# An antibody Fv against bacterial ribosomal protein uS9

The target was the bacterial small ribosomal subunit protein uS9: MDDRTYATGRRKEAIAKVWIRPGQGEIIVNNKEMGAYFNRKTAEMVVRQPMVLTETLTSVDIKATVLGGGLSGQAGALRLGISKALMFSNPDFRAPLKKAGFLTRDSRKVERKKYGRPGARKRFQFSKR

The starting Fv, numbered sequentially along each chain, was: VH: EVQLVQSGAEVKKPGASVKVSCKASGYTFDEDISHWVRQAPGQGLEWIGGIVPGLDATYYRRKFQGRVTMTADTSTSTVYMELSSLRSEDTAVYYCARNDYERLGGSEAIVYWGQGTLVTVSS VL: DVQVTQSPSSLSASVGDRVTITCRSSQSLLSLSGKNYLSWYLHKPGKAPQLLIYDASTRASGVPDRFSGSGSGTDFTLTISSLQPEDFATYYCLQYFYLPPTFGQGTKVEIK

The predicted pose of the binder on its target:
């Protein structure tokens, strides 16, 4: 049975589907090693950011499929998906990932994710959105 | 006031599918986890799986892998659990539940529960 | 899966008694951040479960102060200092550090 945590991430028109399990640091994107897939150091760094922050670069394996958008959008979508899967797999990771802004598509997500009172800020009469 | 309101009771035959809904009101936070838990007659509570609404992040307990699908519609504050290939041992009360990370001071503990949905699977 | 085992499976007690229920986890629930990922729930027939204690020892809002939680790592305790008639219920612990989260088997508290 598969012990992977699944998540999706979106950025612009890019969609990433991400599966994470305990492992040795392998990152496969669309059946290619991540570096071979992106062939851009900036995209690779963006994808690695959540694992650097949580110190899991060598302790998780990641399989992902990405589609749509450009490579920059795909790297952002991957980062978001990886961050969600990490947070779900280890609840200690929510705080640092959220503080770094890796759990949102946009730093102002509260205004875009107004599904009621996103961000759980104050409520009372000052919670006008 | 936070409320989770589930869809009504269902009677199903073996081999069918059931889809239970859970609508949240008075609270929406797409980074919190929606959980599904069941209790079969005479049994304890059993965690089925979870979804982070709006993030489409899921994890299903191995026992249910392949038979359960959880989805969310953030525009209506509703999460769904669909269980397929029903068996008589799937007869249970199914609960949706949620944490509230911010209100509980950074805790992931489950705090809000729906009223439960009885699903009966019989020939 | 991480196993959590409650003791006892059931008990009978009188109003006013001190009741203690234990929960043991097969893995430590104390994370590197210093938090214990264990919660306690009260469940009555026909009602939704109710959170009593989270993070091992924090009482949830609205829960009477006769309920307390203690313990760390693998051993945890729920204490009801003076049992009341409305405390007849089944109690569950839940570990929520490891996936999947797992409940204890439950402790049925019957009032004599």
């Amino acid at each position: 049975m598969d012990d992977r945590t699944y998540a999706t991430g979106r950025r612009k028109e890019a969609i990433a589907k991400v599966w994470i399990r305990p492992g040795q640091g392998e990152i496969i994107v669309n059946n290619k090693e991540m570096g071979a897939y992106f062939n851009r150091k900036t995209a690779e760094m963006v994808v690695r950011q959540p694992m650097v922050l949580t110190e899991t670069l060598t302790s998780v394996d990641i399989k992902a499929t990405v589609l749509g958008g450009g490579l920059s959008g795909q790297a952002g979508a991957l980062r978001l998906g990886i961050s969600k899967a990490l947070m779900f797999s280890n609840p200690d990771f929510r705080a640092p990932l959220k503080k770094a802004g890796f759990l949102t598509r946009d730093s102002r997500k509260v205004e875009r994710k107004k599904y009621g009172r996103p961000g759980a800020r104050k409520r009372f009469q000052f919670s006008k959105r | 006031e936070v409320q989770l309101v589930q869809s009504g009771a269902e009677v199903k035959k073996p081999g069918a599918s059931v889809k239970v809904s859970c609508k949240a009101s008075g609270y929406t936070f797409d980074e919190d986890i929606s959980h599904w838990v069941r209790q079969a007659p005479g049994q304890g509570l059993e965690w089925i799986g979870g979804i982070v609404p709006g993030l489409d992040a899921t994890y299903y307990r191995r026992k249910f892998q392949g038979r359960v699908t959880m989805t969310a519609d953030t525009s209506t504050s509703t999460v769904y659990m669909e269980l397929s290939s029903l068996r008589s041992e799937d007869t249970a009360v199914y609960y949706c539940a949620r944490n509230d990370y911010e209100r509980l001071g950074g805790s992931e503990a489950i705090v809000y529960w729906g009223q439960g949905t009885l699903v009966t699977v019989s020939s | 899966d991480v196993q959590v085992t409650q003791s006892p499976s059931s008990l009978s007690a009188s109003v006013g008694d001190r009741v203690t229920i234990t929960c043991r986890s097969s893995q430590s629930l104390l994370s590197l951040s210093g938090k214990n990922y264990l919660s306690w729930y009260l469940h009555k027939p026909g009602k939704a479960p109710q959170l009593l204690i989270y993070d091992a020892s924090t009482r949830a809002s609205g829960v009477p102060d006769r309920f307390s939680g203690s313990g760390s790592g693998t051993d945890f305790t729920l204490t009801i200092s003076s049992l009341q008639p409305e405390d007849f219920a089944t109690y569950y612990c839940l570990q929520y550090f490891y996936l999947p989260p797992t409940f204890g088997q439950g402790t049925k508290v019957e009032i004599k």

The structures and binding effects described here, however plausible, were computed rather than measured.

## Around target Pro91, Asp92 and Arg94

Under glutamate in place of heavy-chain Asp32 and tyrosine in place of light-chain Phe97, predicted affinity moved sharply downward. Asp32 had formed a salt bridge with target Arg94, and Phe97 had rested against target Pro91. The variant could not be placed reliably on the target, so neither the longer acid nor the added hydroxyl could be singled out.

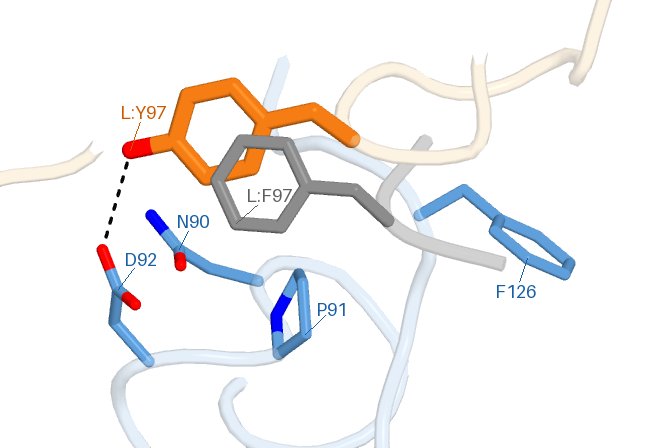
Tyrosine (orange) in place of light-chain Phe97 (gray), with target Asn90, Pro91, Asp92 and Phe126 (blue). Here and below, any dashes link polar atoms that lie close in one sampled model; only those that persist from model to model count as bonds in the text.

Giving the binder methionine in place of light-chain Ser31 resulted in a large predicted loss of binding. The serine had hydrogen-bonded to target Asp92. No dependable structure emerged, but methionine is bulkier and lacks a hydroxyl, which suggested that the site suited a small hydrogen-bond donor.

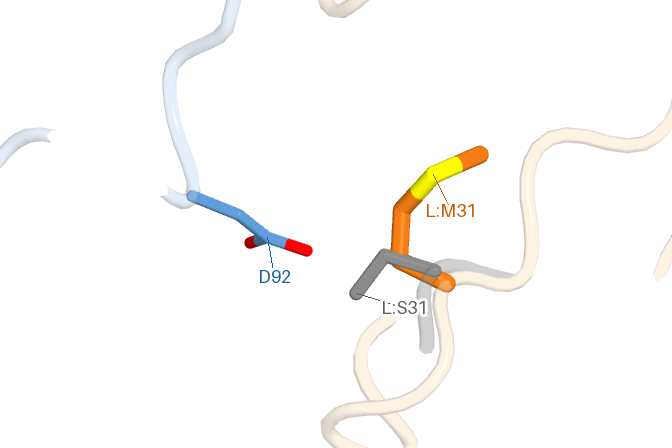
Methionine in place of light-chain Ser31, with target Asp92.

With arginine in place of light-chain Ser33 and glutamate in place of light-chain Leu99, computed affinity decreased greatly relative to the current lead, still the starting design. Ser33 had hydrogen-bonded to target Asp92, while Leu99 had lain against target Phe88 and Ser89. A charge on that aromatic surface may have been costly, although the new geometry was uncertain and the substitutions were not separated.

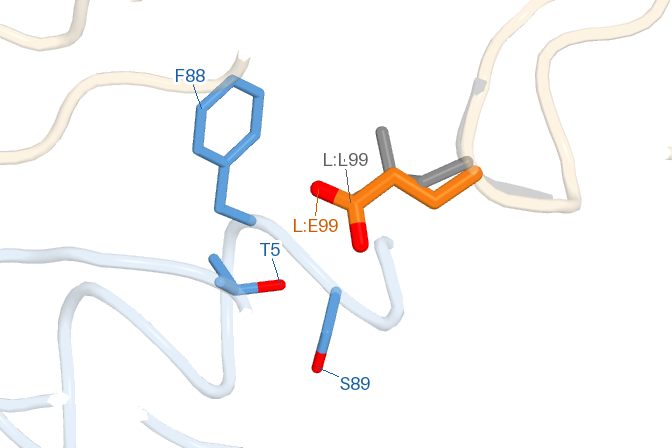
Glutamate in place of light-chain Leu99, overlaid on the earlier pose, with target Thr5, Phe88 and Ser89.

Following a trial of tyrosine in place of heavy-chain Glu102 and aspartate in place of heavy-chain Glu108, the Fv was predicted to bind much more weakly. Glu102 had only grazed target Gly119 and Arg121, whereas Glu108 had covered target Pro91 and paired with target Arg94. The shorter acid might have fallen short of its partner, but no trustworthy pose was available to check.

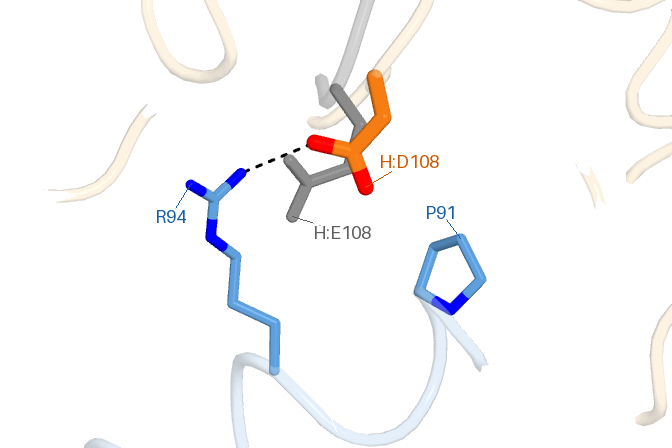
Aspartate in place of heavy-chain Glu108, with target Pro91 and Arg94.

Under valine in place of heavy-chain Ile51 and phenylalanine in place of light-chain Tyr96, modelled affinity fell steeply. The original residues had merely brushed target Phe88 and Pro91, respectively, and the variant had no well-defined placement. The contacts did not explain so large an effect.

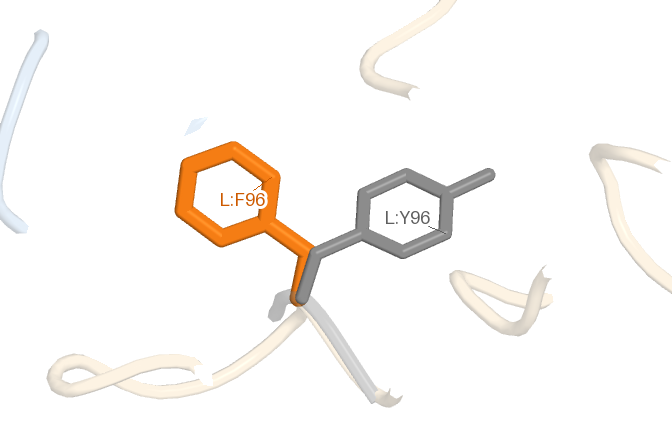
Phenylalanine in place of light-chain Tyr96, overlaid on the earlier pose.

## The heavy chain beside target Thr8 and Lys84

When the binder took on threonine in place of heavy-chain Asp56 and glutamine in place of heavy-chain Glu102, the result was essentially no change in predicted binding. Threonine kept the hydrogen bond to target Thr8, suggesting that this contact needed no charge, and glutamine found no steady partner. The pose shifted, and heavy-chain Asp32 lost its salt bridge to target Arg94, as light-chain Ser33 did its backbone hydrogen bond to target Asp92. Neither substitution was retained.

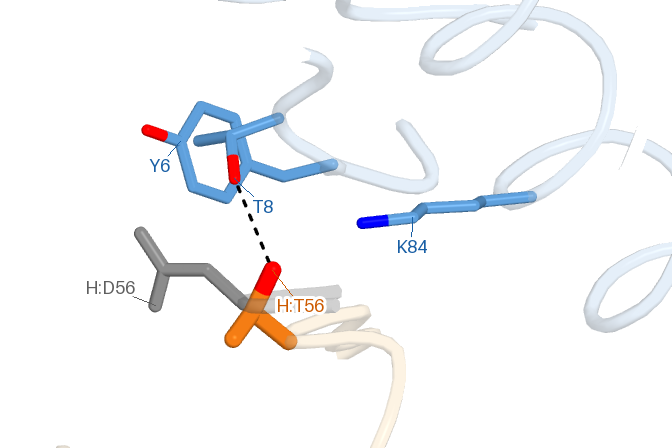
Threonine in place of heavy-chain Asp56, with target Tyr6, Thr8 and Lys84.

With aspartate in place of heavy-chain Glu31 and tyrosine in place of heavy-chain Leu55, expected affinity dropped far below that of the current lead. Glu31 had made a backbone hydrogen bond to target Arg94 and a salt bridge with target Lys98. Leu55 had met target Lys84 through both packing and a backbone hydrogen bond. Reduced reach or excess bulk could have been responsible, but the variant's placement was too uncertain to tell.

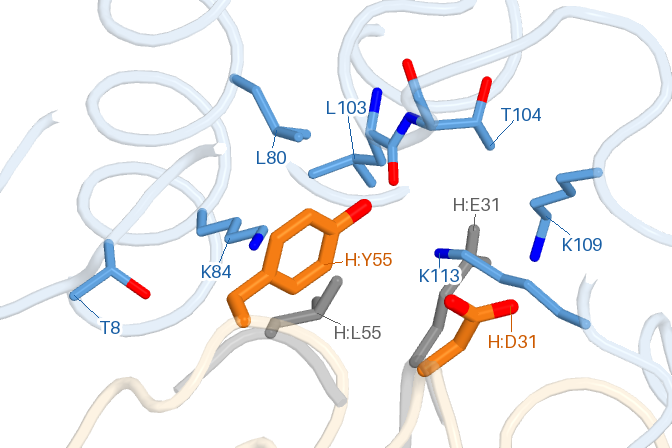
Tyrosine and aspartate in place of heavy-chain Leu55 and Glu31, overlaid on the earlier pose, with target residues including Thr8, Lys84 and Leu103.

## The light-chain loop near target Asp92

Following the introduction of lysine in place of light-chain Leu32 and leucine in place of light-chain Ser33, the Fv was predicted to bind more strongly. Leu32 had scarcely reached target Asp92, whereas lysine formed a salt bridge with target Glu55. Leu33 leaned against Asp92, giving up the serine's hydrogen bonding, and a shift in pose brought heavy-chain Val52 onto target Met87. The new charge pair plausibly helped, though its share was not isolated. The variant, with both substitutions, became the current lead.

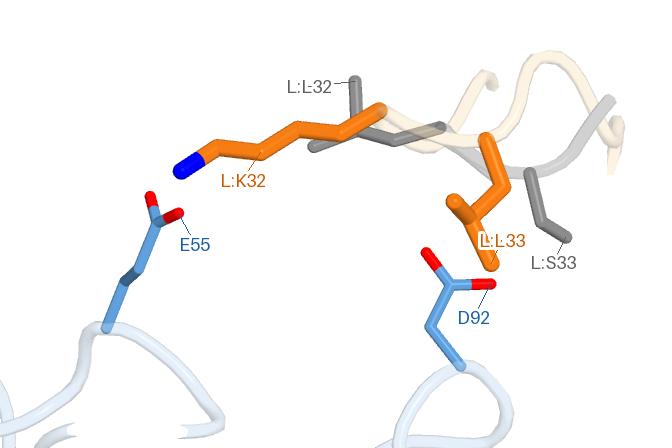
Lysine and leucine in place of light-chain Leu32 and Ser33, with target Glu55 and Asp92.

## Heavy-chain packing at target Arg94 and Phe88

Under glycine in place of heavy-chain Tyr101 and leucine in place of heavy-chain Glu108, computed affinity moved far downward. Both original residues had engaged target Arg94, the tyrosine by packing and the glutamate by charge. Removing ring and acid together probably left the arginine poorly accommodated, although no reliable complex was obtained.

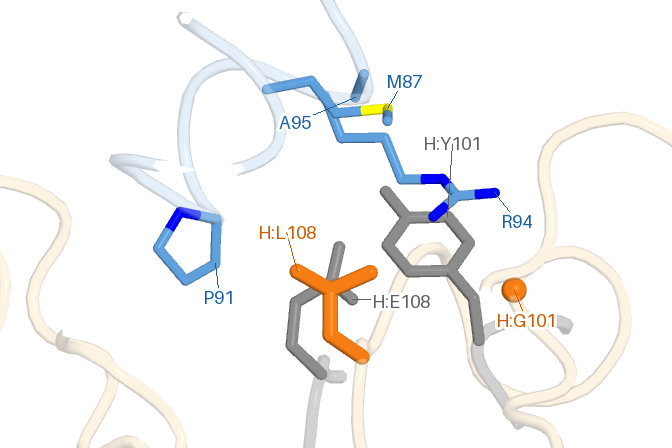
Glycine and leucine in place of heavy-chain Tyr101 and Glu108, with target Met87, Pro91, Arg94 and Ala95.

Taking on proline in place of heavy-chain Tyr59 brought a predicted loss of binding. Tyrosine had spanned target Asp3, Arg4, Thr5 and Phe88, of which proline reached only Phe88. As the pose shifted, the backbone hydrogen bond between heavy-chain Thr58 and target Tyr6 disappeared, along with the salt bridge from heavy-chain Arg62 to target Asp3 and the contact of heavy-chain Val52 with target Met87. New packing against target Lys84 and Leu103 did not compensate. Proline probably both removed useful surface and constrained the neighbouring backbone.

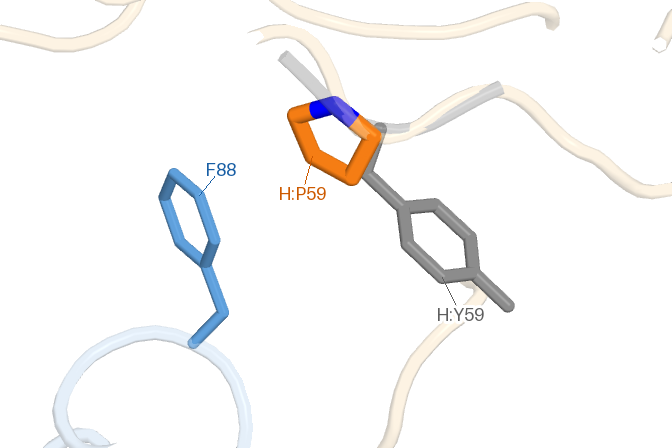
Proline in place of heavy-chain Tyr59, with target Phe88 and the earlier binder overlaid on the new pose.

With valine in place of heavy-chain Ala57, predicted affinity increased greatly over the current lead. Alanine had only skimmed target Tyr6, Ala7, Lys84 and Phe88, whereas valine settled against Lys84 and Phe88, its extra methyl groups apparently filling spare room. The pose adjusted, bringing light-chain Phe97 onto target Asn90. The gain came even though heavy-chain Val52 left target Met87 and light-chain Asp1 approached the like-charged target Asp3. Val57 was carried forward in the current lead.

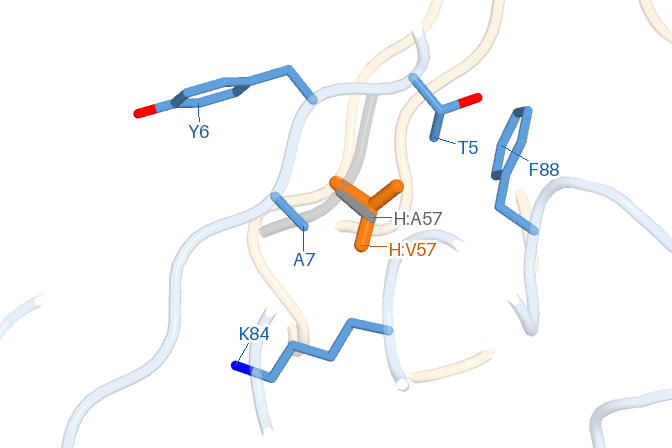
Valine in place of heavy-chain Ala57, with target Thr5, Tyr6, Ala7, Lys84 and Phe88.

## The charges of target Glu55 and Arg94

Following a trial of arginine in place of light-chain Lys32, the Fv was expected to bind about as strongly as before. Arginine preserved the salt bridge with target Glu55, implying that either long, positive side chain could serve. The current lead kept its lysine.

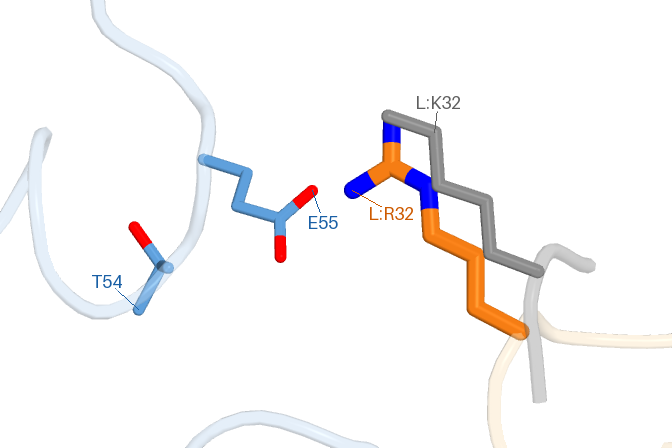
Arginine in place of light-chain Lys32, with target Thr54 and Glu55.

Under tyrosine in place of heavy-chain Phe29 and lysine in place of heavy-chain Tyr101, modelled affinity fell sharply. Position 29 lost its marginal contact with target Lys98. Lys101 still lay against target Arg94 but set one positive charge beside another, and in the altered pose light-chain Phe97 left target Asn90. Repulsion was a plausible cause, though an effect of Tyr29 could not be excluded.

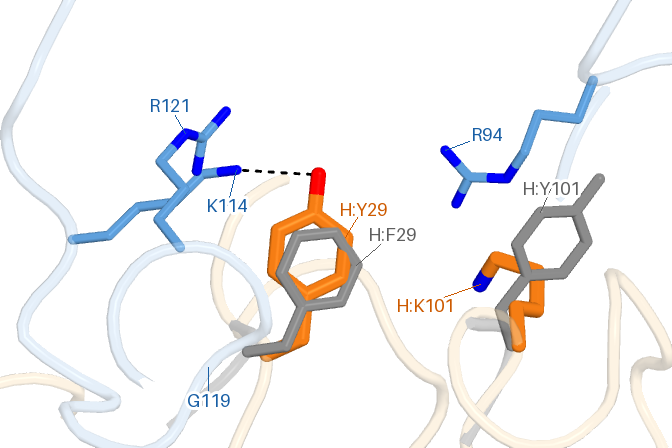
Tyrosine and lysine in place of heavy-chain Phe29 and Tyr101, with target Arg94, Lys114, Gly119 and Arg121 and the earlier binder overlaid on the new pose.

## From target Lys84 to Arg94

Giving the binder isoleucine in place of heavy-chain Leu55 resulted in a predicted loss of binding. Isoleucine kept the packing and backbone hydrogen bond at target Lys84 but missed target Met87, which leucine reached in the current lead. Light-chain Asp1 was no longer close to target Asp3, yet any relief was insufficient. Since the two side chains are isomers, the position of the branch appeared to matter.

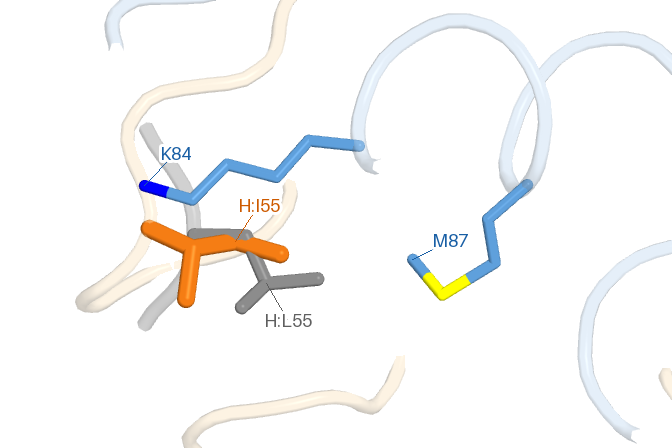
Isoleucine in place of heavy-chain Leu55, with target Lys84 and Met87.

With glutamate in place of heavy-chain Asp32 and lysine in place of light-chain Ser31, computed affinity decreased greatly from that of the current lead. Asp32 by then made only glancing contact with target Arg94, while Ser31 still hydrogen-bonded to target Asp92. The variant's geometry was unresolved, and both positions had figured in earlier large losses, so either could have contributed.

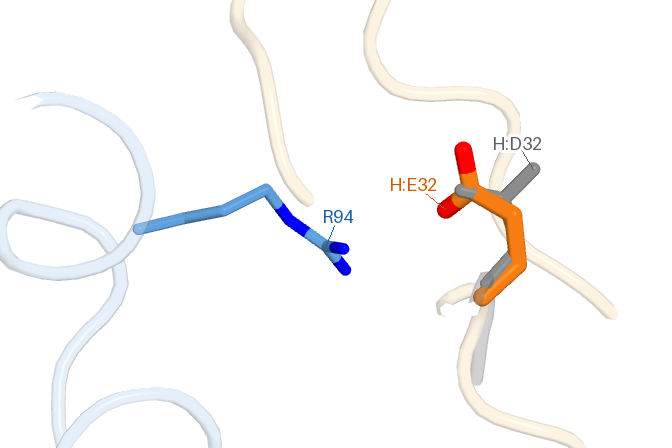
Glutamate in place of heavy-chain Asp32, overlaid on the earlier pose, with target Arg94.

Following a trial of aspartate in place of heavy-chain Leu55, the Fv was predicted to bind far more weakly. Aspartate stayed against target Lys84 and gained a salbridge-forming charge that paired with it, but lost the backbone hydrogen bond and the contact with target Met87. The pose moved, parting heavy-chain Asp56 from target Thr8 and light-chain Phe97 from target Asn90. An ion pair seemingly could not replace a well-fitted nonpolar side chain.

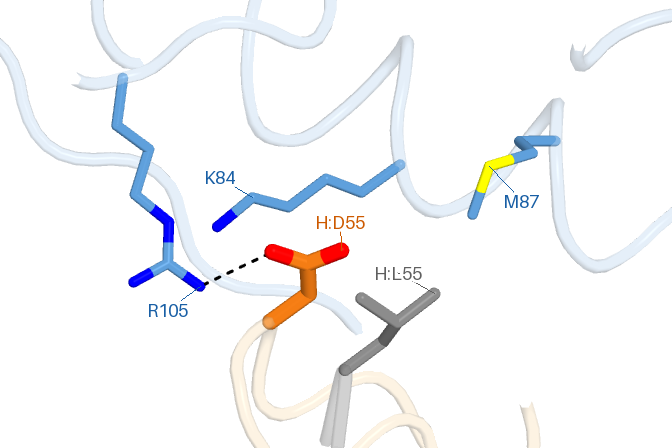
Aspartate in place of heavy-chain Leu55, with target Lys84, Met87 and Arg105.

## The interface as a whole

The best design carried heavy-chain Val57 and light-chain Lys32 and Leu33, and was predicted to bind far better than the start, with a confidently modelled interface: VH: EVQLVQSGAEVKKPGASVKVSCKASGYTFDEDISHWVRQAPGQGLEWIGGIVPGLDVTYYRRKFQGRVTMTADTSTSTVYMELSSLRSEDTAVYYCARNDYERLGGSEAIVYWGQGTLVTVSS VL: DVQVTQSPSSLSASVGDRVTITCRSSQSLLSKLGKNYLSWYLHKPGKAPQLLIYDASTRASGVPDRFSGSGSGTDFTLTISSLQPEDFATYYCLQYFYLPPTFGQGTKVEIK

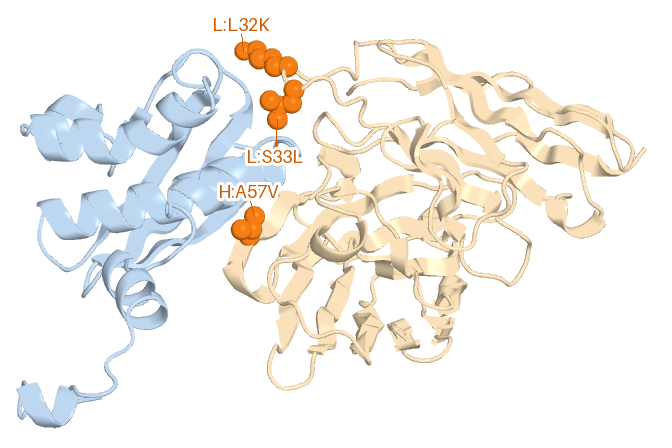
The final complex, with the target pale blue, the binder pale orange and side chains that differ from the start as orange spheres.

The predictions favored closely fitted nonpolar groups along the target helix bearing Lys84, Met87 and Phe88. Single substitutions supported valine over alanine at heavy-chain 57 and leucine over isoleucine or aspartate at heavy-chain 55, with heavy-chain Ile33 and Val52 and light-chain Leu99 also covering Phe88. Along the target's N-terminal segment, they favored heavy-chain Tyr59, backbone pairing through Thr58 and a hydrogen-bonding side chain at position 56.

Around this core, the models favored complementary polar groups: heavy-chain Glu31 and Glu108 opposite target Lys98 and Arg94, lysine or arginine at light-chain 32 opposite target Glu55, and light-chain Ser31 and Tyr37 hydrogen-bonded to target Asp92. Aromatic rings at heavy-chain 101 and light-chain 97 covered target Arg94 and Pro91, respectively.

The predictions disfavored proline at heavy-chain 59, bulk at light-chain 31 and trading the fit of heavy-chain Leu55 for a salt bridge. Paired substitutions argued, less conclusively, against a positive charge beside target Arg94, an acid at light-chain 99, and changing the length of the heavy-chain acids at positions 31, 32 and 108.